The target was a DUF4254 domain-containing protein from Mycobacteriales.

Target sequence: MSSELLWEAALSDHNQVLTEYLSYEMDPELVLLYPGVTDVTVPTAAAFHDAATRASALRTETGPADADHADSYHRAVTELTRRWRECEEYGRRLGHSHLPSEDAATLDKTVKLIRHARAAQTEFERASYLDRAQALISAFLTHSALRVSPAARRQLESLATVPALAGPPTRDRVP

Starting minibinder sequence: MNEKDEALEIIFQINKAIRPILEAFDDGGDDDGDDEDDPAIQSFADQIFEILVKIFKDLIEEA

A model of the two together, with the target as the first chain:
């Protein structure tokens, strides 16, 4: 009974860490703001991935085999949680500074445009800021010196393919 | 534990497994485009990742 409660608590913590981490790979705004969180060349990200591998190796769909297994999994998830907090904190402080200066400047401009779009008081202003952000992302993806993770690159490509306004007259086939 | 929590671990493991495939295509300074143009493999890996993103977003938006 105590082993099952320990296991369930560890599973909950493990899933929360995975949810938070995957947001930095799969949410384009977090990719733009904090690419260092998922960059395994950053030591805190490497340490996070080592801890994640150990926790995953102990995790089962059928629950703990015994009390020692539950205790080992709980300790691995406790370590994973600590490494995640360190990885996220450092990656948020790092921002773009680990990228080449021109790439970092382009991403910083894109973030500022997205923030202006979110604060825009009219639809016309918001669309204008988003068009500029999409243009910068498209130019950035054409630039072969991109040094973000493949997941981050994929998310930037997703932003670049959303046409806000293709110009008049636009063929709109939306049903 | 429910099916959504198992999906998170599965998404994490699949994303980890396809990362080397995605990196092989993005590390194009050498001979990636020259010695094997695998547009079907690139497209397949991209489709898997896109599916993972959609599943993940659905999981976090099911509030």
């Amino acid at each position: 009974m105590s082993s099952e409660l320990l296991w369930e608590a560890a599973l909950s913590d493990h899933n929360q860490v995975l949810t938070e981490y995957l947001s930095y790979e799969m949410d384009p705004e977090l990719v733009l703001l904090y690419p260092g969180v998922t960059d395994v060349t950053v030591p805190t990200a490497a340490a996070f991935h080592d801890a994640a591998t150990r926790a995953s190796a102990l995790r089962t769909e059928t629950g703990p085999a015994d009390a020692d297994h539950a205790d080992s999994y709980h300790r691995a998830v406790t370590e994973l949680t600590r490494r995640w907090r360190e990885c996220e904190e450092y990656g948020r402080r790092l921002g773009h500074s680990h990228l080449p200066s021109e790439d970092a400047a382009t991403l910083d401009k894109t973030v500022k445009l997205i923030r202006h779009a979110r604060a825009a008081q009219t639809e016309f202003e918001r669309a204008s800021y988003l068009d500029r952000a999409q243009a910068l992302i498209s130019a950035f993806l054409t630039h072969s010196a991109l040094r973000v993770s493949p997941a981050a690159r994929r998310q930037l490509e997703s932003l670049a393919t959303v046409p806000a306004l293709a110009g008049p007259p636009t063929r709109d086939r939306v049903p | 534990m429910n099916e959504k929590d198992e999906a998170l671990e599965i998404i994490f493991q699949i994303n980890k497994a396809i990362r080397p495939i995605l990196e092989a295509f993005d590390d194009g300074g050498d001979d990636d485009g020259d010695d094997e143009d695998d547009p079907a493999i690139q497209s397949f890996a991209d489709q898997i990742f896109e599916i993972l993103v959609k599943i993940f977003k659905d999981l976090i938006e099911e509030a």

All structures and outcomes described here were computed from models of the binding interface, and none was measured.

The binder mutant Glu6Ser+Gln13Glu+Leu52Phe was predicted to diminish binding. In the first helix, Glu6 had lain against the target's like-charged Glu61 and Gln13 had hydrogen-bonded to target Ser56, while Leu52, in the second, grazed target Met26. The mutant could not be placed reliably, so the cause was unclear. The starting design remained the running best.

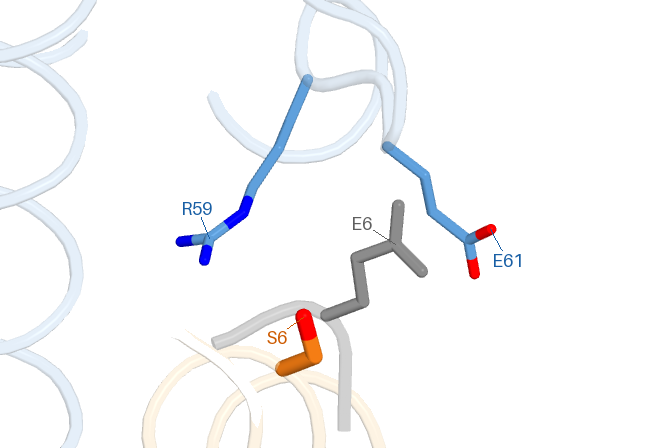
Glu6Ser near target Arg59 and Glu61, with the old side chain in gray, the new one in orange and target residues in blue. In every panel, a dashed line is a polar contact in that particular model; a bond that most other predictions lack is treated as absent in the text.

Glu9Phe+Lys16Arg was favored by the calculation and became the running best. Glu9 had hydrogen-bonded to target Ser56 and rested on Arg59. Phe9 covered both and also reached target His14 and Leu18, suggesting that this patch suited a broad nonpolar ring. Arg16 preserved lysine's hydrogen bond to target Thr53, and binder Asp26 gained a salt bridge with target Arg153. Neither mutation could be credited alone.

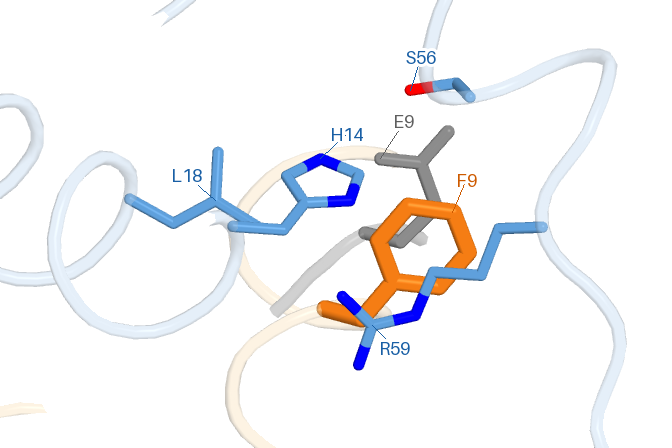
Glu9Phe with target His14, Leu18, Ser56 and Arg59.

Arg16Asn+Glu23Leu was predicted to be tolerated, without displacing the running best. The shorter Asn16 lost the bond to target Thr53 and only brushed His49, while Leu23 lay against target Pro150 as glutamate had. That hydrogen bond therefore seemed dispensable here.

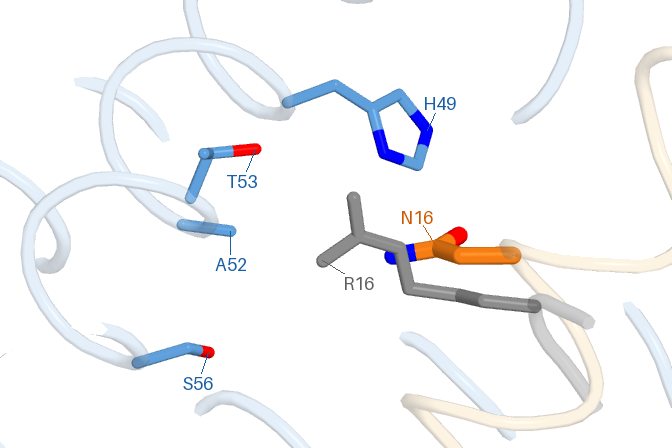
Arg16Asn with target His49, Ala52, Thr53 and Ser56.

With Asn15Val+Lys57Arg the modelled interface improved, and both mutations were kept. In the first helix, Val15 exchanged a hydrogen bond to target Glu25 and contact with Met26 for packing against Leu22 and Glu25. Arg57, in the second helix, found no lasting partner. Binder Arg16 gained a bond to the backbone of target His49, though binder Asp46 lost its salt bridge with target Arg154. Nonpolar contact with the target leucine may have helped.

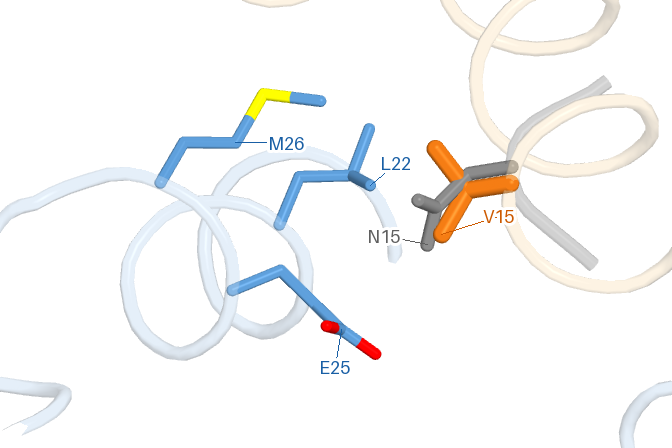
Asn15Val with target Leu22, Glu25 and Met26.

Arg19Asn+Glu23Ala left predicted binding about the same and was not retained. Arg19 had formed a salt bridge with target Glu25, whereas Asn19 hydrogen-bonded to Glu25 and the Ala151 backbone and touched Pro150. Ala23 gave up glutamate's packing on target Ala151, and binder Asp46 regained its salt bridge. Gains and losses may have cancelled.

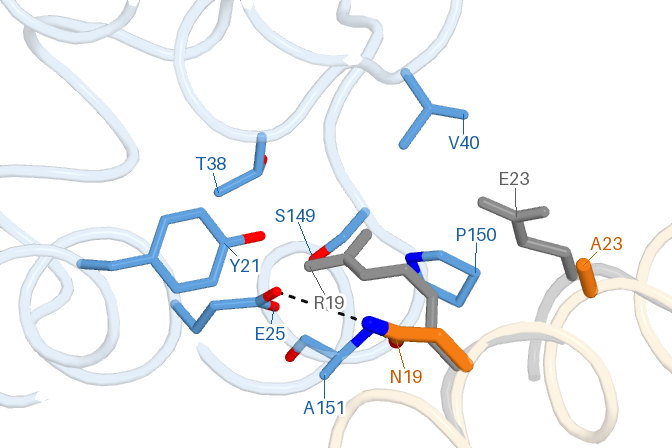
Arg19Asn and Glu23Ala with target Tyr21, Glu25, Pro150 and Ala151.

Leu8Ile+Arg19Asn was predicted to boost binding and became the running best. Leu8 had touched target Asn15, Leu18, Thr19 and Leu22, but Ile8 retained only Leu18. Asn19 again traded the salt bridge for contact with target Pro150 and a bond to the Ala151 backbone. Binder Asp46 paired with target Arg154, and binder Arg57 bonded to the target's Met26 backbone. These last gains had also appeared in the preceding mutant, so the advantage may have come from Ile8 or from keeping Glu23.

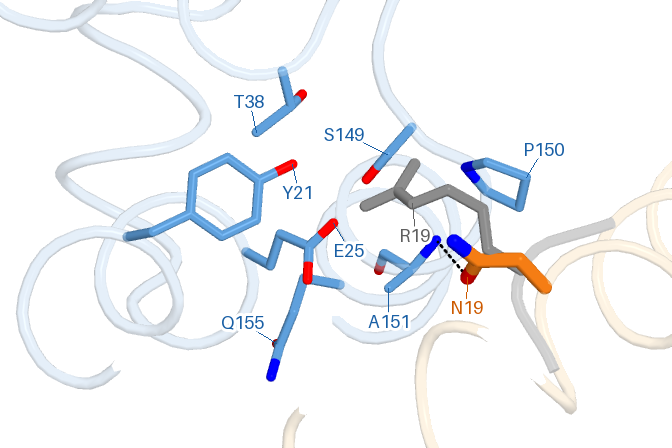
Arg19Asn with target Glu25, Ser149, Pro150 and Ala151.

The calculation disfavored Val15Ala+Leu52Gln+Arg57Thr, which was discarded. Positions 15 and 52 touched the target only lightly before and after. Thr57 lost arginine's bond to the backbone of target Met26, and binder Leu22 and Glu23 came away from target Pro150. The cost could not be assigned to a single mutation.

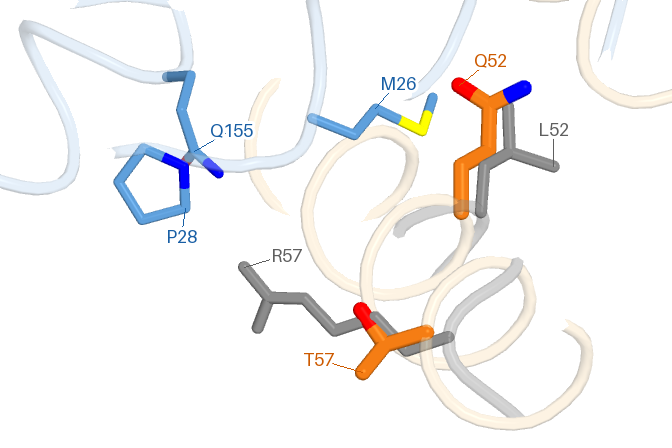
Arg57Thr and Leu52Gln with target Met26, Pro28 and Gln155.

Phe9Gly+Phe56Tyr was predicted to be severely damaging and was dropped. Without a side chain, Gly9 vacated the surface formed by target His14, Ser56 and Arg59, and binder Asp5 lost its bond to target Asn15. Tyr56 kept phenylalanine's packing on target Leu22, Ser23 and Met26, losing Thr19 but bonding to the Ser23 backbone. Removal of the ring at position 9 seemed the likelier cause.

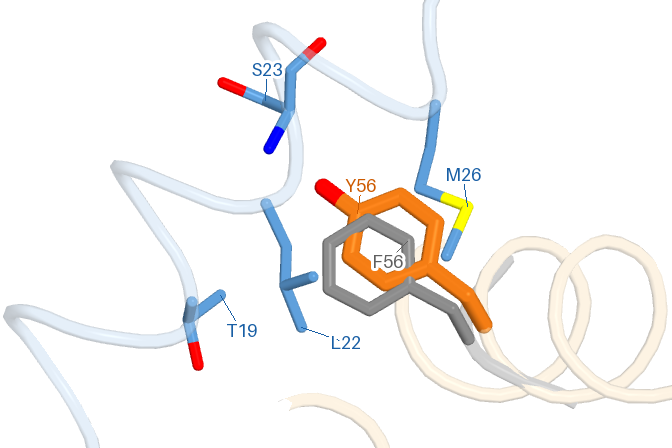
Phe56Tyr with target Thr19, Leu22, Ser23 and Met26.

Under Phe9Ser+Arg16Pro the modelled interface deteriorated sharply, and the running best stood. The small Ser9 merely skimmed target Asn15, Leu18 and Arg59, while Pro16 lost the bond to target Thr53. Proline also lacks the backbone amide hydrogen that a helix relies on, so both lost packing and a distorted first helix were plausible causes.

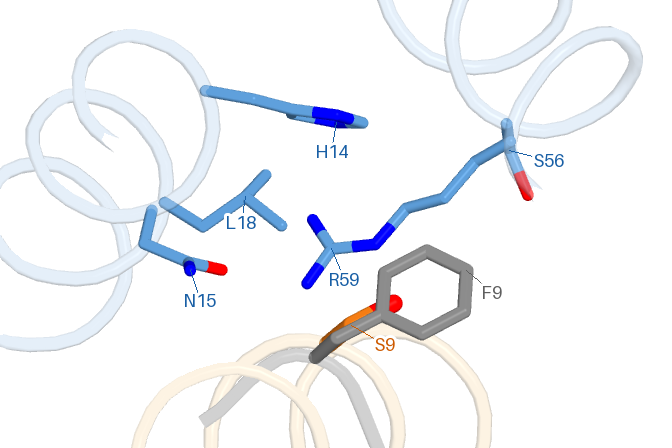
Phe9Ser with target His14, Asn15, Leu18, Ser56 and Arg59.

Phe9Tyr+Phe12Leu+Phe56Glu was strongly disfavored by the calculation and was rejected. Besides altering position 9, it removed the Phe12 ring from target Leu18, Tyr21, Leu22 and Ala52, and put a charge where Phe56 had met target Leu22 and Met26. No trustworthy pose emerged, but shrinking one hydrophobic anchor and charging another could account for the result.

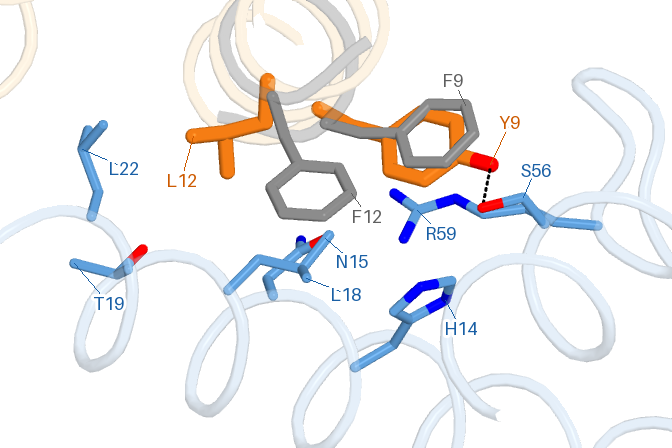
Phe9Tyr and Phe12Leu with target His14, Leu18, Leu22, Ser56 and Arg59.

Phe9Trp+Val15Phe made little difference to predicted binding and was not adopted. Trp9 covered the same patch as phenylalanine plus target Leu18, and Phe15 pressed against target Glu25, Met26 and Ala151, which valine had only grazed. However, binder Gln13 lost its bond to target Ser56, and binder Asn19 and Leu22 left target Pro150. The extra bulk apparently fitted at the expense of other contacts.

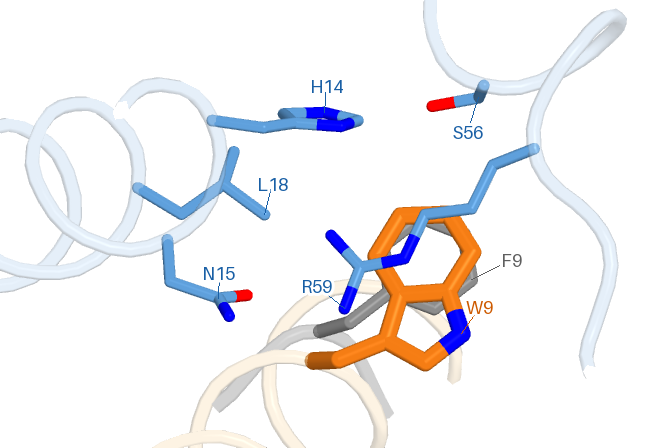
Phe9Trp with target His14, Leu18, Ser56 and Arg59.

Leu22Val+Arg57Val was predicted to be tolerated, leaving the running best in place. The smaller Val22 held target Pro150 but no longer reached Ala151 or Arg154, and Val57 lost the bond to the target's Met26 backbone. Binder Asn19 gained a bond to target Glu25 and binder Phe49 shifted onto target Pro150, perhaps compensating.

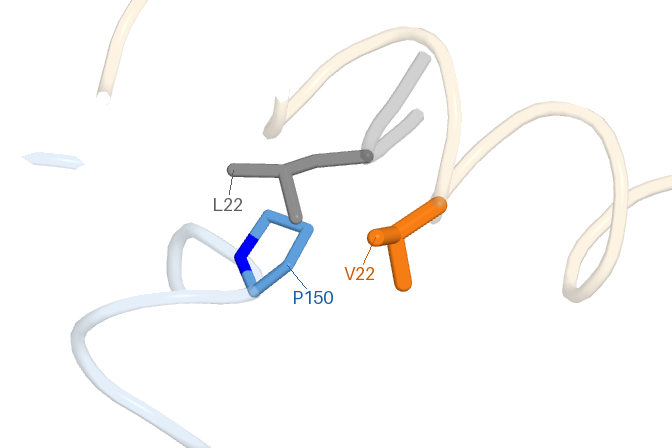
Leu22Val beside target Pro150, with the old binder overlaid on the new pose.

Arg16Leu+Glu23Asp was predicted to diminish binding and was set aside. Leu16 could not hydrogen-bond to target Thr53, Asp23 still lay against target Pro150, and binder Arg57 lost its bond to target Met26. Both bonds had been lost in neutral mutants, so their absence was an incomplete explanation. Leucine may have suited this polar spot poorly, or aspartate may have weakened the helix.

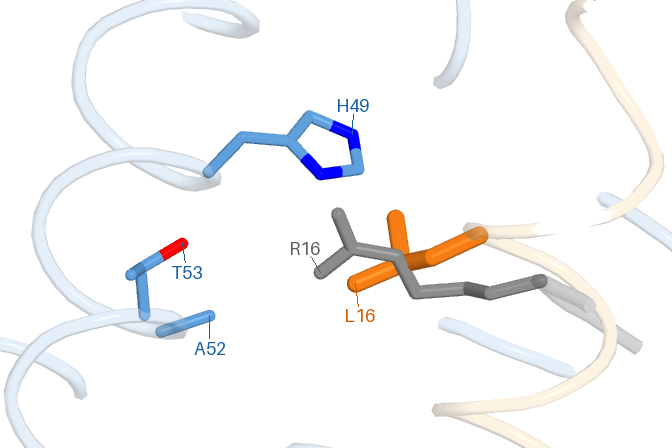
Arg16Leu with target His49, Ala52 and Thr53.

Gln13Glu+Glu50Asp+Ile60Met was predicted to be advantageous and became the running best. Glu13 maintained the hydrogen bond to target Ser56. In the second helix, Asp50 formed a salt bridge with target Arg154 where glutamate had made no stable contact, and the longer Met60 settled against target Thr19, which isoleucine had hardly reached. These new contacts offered a likely explanation, although neither was tested separately. Glu13, also present in the first mutant, was evidently acceptable in this setting.

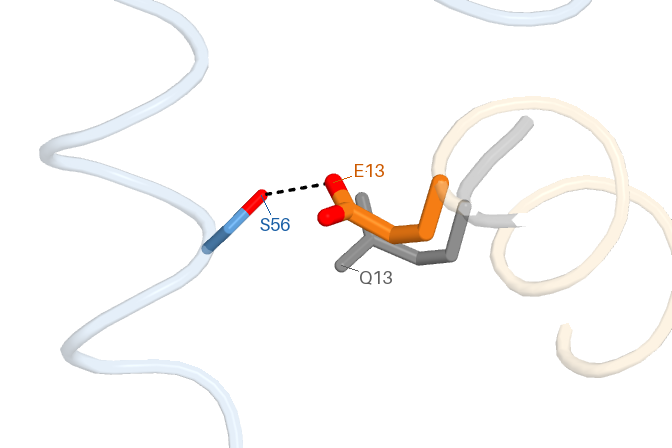
Gln13Glu with target Ser56.

For Arg16Gln+Asp46Leu the modelled interface was about as good as before, and the running best was retained. Gln16 hydrogen-bonded to target Glu25 instead of Thr53. Leu46 still lay against target Arg154, giving up the salt bridge but also removing a negative charge near target Glu157. Those effects may have balanced, particularly with Asp50 available to pair with the arginine.

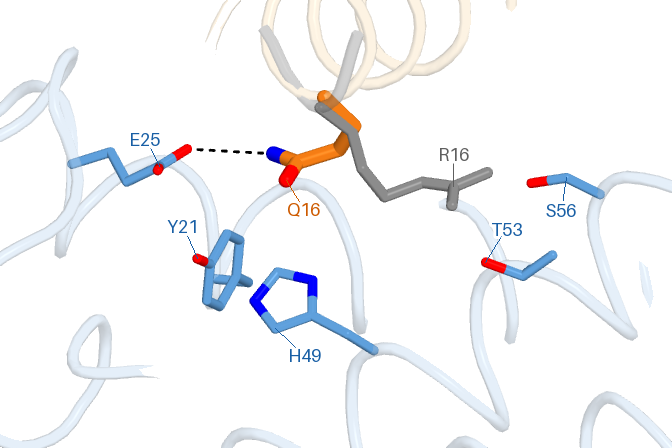
Arg16Gln with target Glu25, His49 and Thr53.

Arg16Tyr+Arg57Ser was disfavored by the calculation and was not kept. Tyr16 preserved the bond to target Thr53 and added packing on His49, but Ser57 lost arginine's bonds to target Gln155 and the Met26 backbone. That loss may have mattered, although valine at 57 had been tolerated in an earlier background and Tyr16 could have shared the blame.

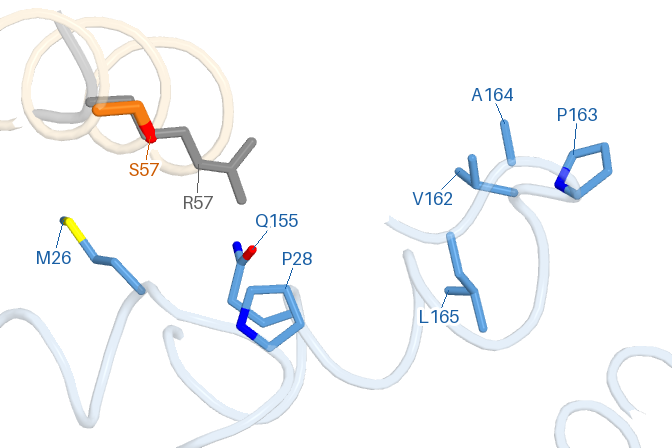
Arg57Ser with target Met26, Pro28 and Gln155.

The best design overall carried Leu8Ile+Glu9Phe+Gln13Glu+Asn15Val+Lys16Arg+Arg19Asn+Glu50Asp+Lys57Arg+Ile60Met. It was predicted to bind far better than the starting design, with a confidently modelled interface.

Final sequence: MNEKDEAIFIIFEIVRAINPILEAFDDGGDDDGDDEDDPAIQSFADQIFDILVKIFRDLMEEA

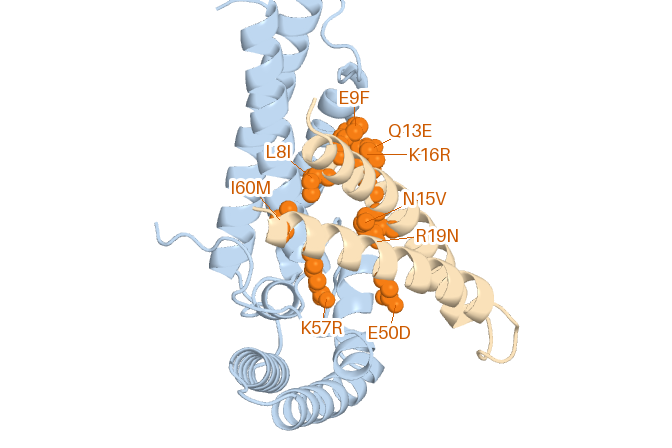
The final complex, with the target in pale blue, the binder in pale orange and side chains that differ from the start as orange spheres.

The predictions favored a binder that laid large nonpolar side chains along the target helix running from His14 to Met26. Binder position 9 suited phenylalanine or tryptophan over target His14, Leu18, Ser56 and Arg59. Phe12 and Phe56 flanked target Leu22, supported by Ile8, Ile11 and Met60 along the same helix. Binder Phe49 and a leucine or valine at 22 covered the region around target Pro150.

Around this core, the calculations favored hydrogen-bonding side chains: Glu13 toward target Ser56, Asn19 toward target Glu25 and the Ala151 backbone, and Arg57 toward target Met26 and Gln155. Acidic Asp50 complemented target Arg154. Position 16 accepted arginine, asparagine or glutamine, while 15, 23 and 46 tolerated nonpolar replacements.

The largest predicted losses came with glycine or serine at 9, proline at 16, or replacement of the three phenylalanines at 9, 12 and 56 together. Leucine or tyrosine at 16 and serine or threonine at 57 also appeared only in disfavored mutants. Because mutations were always combined, these preferences for individual positions remained inferences.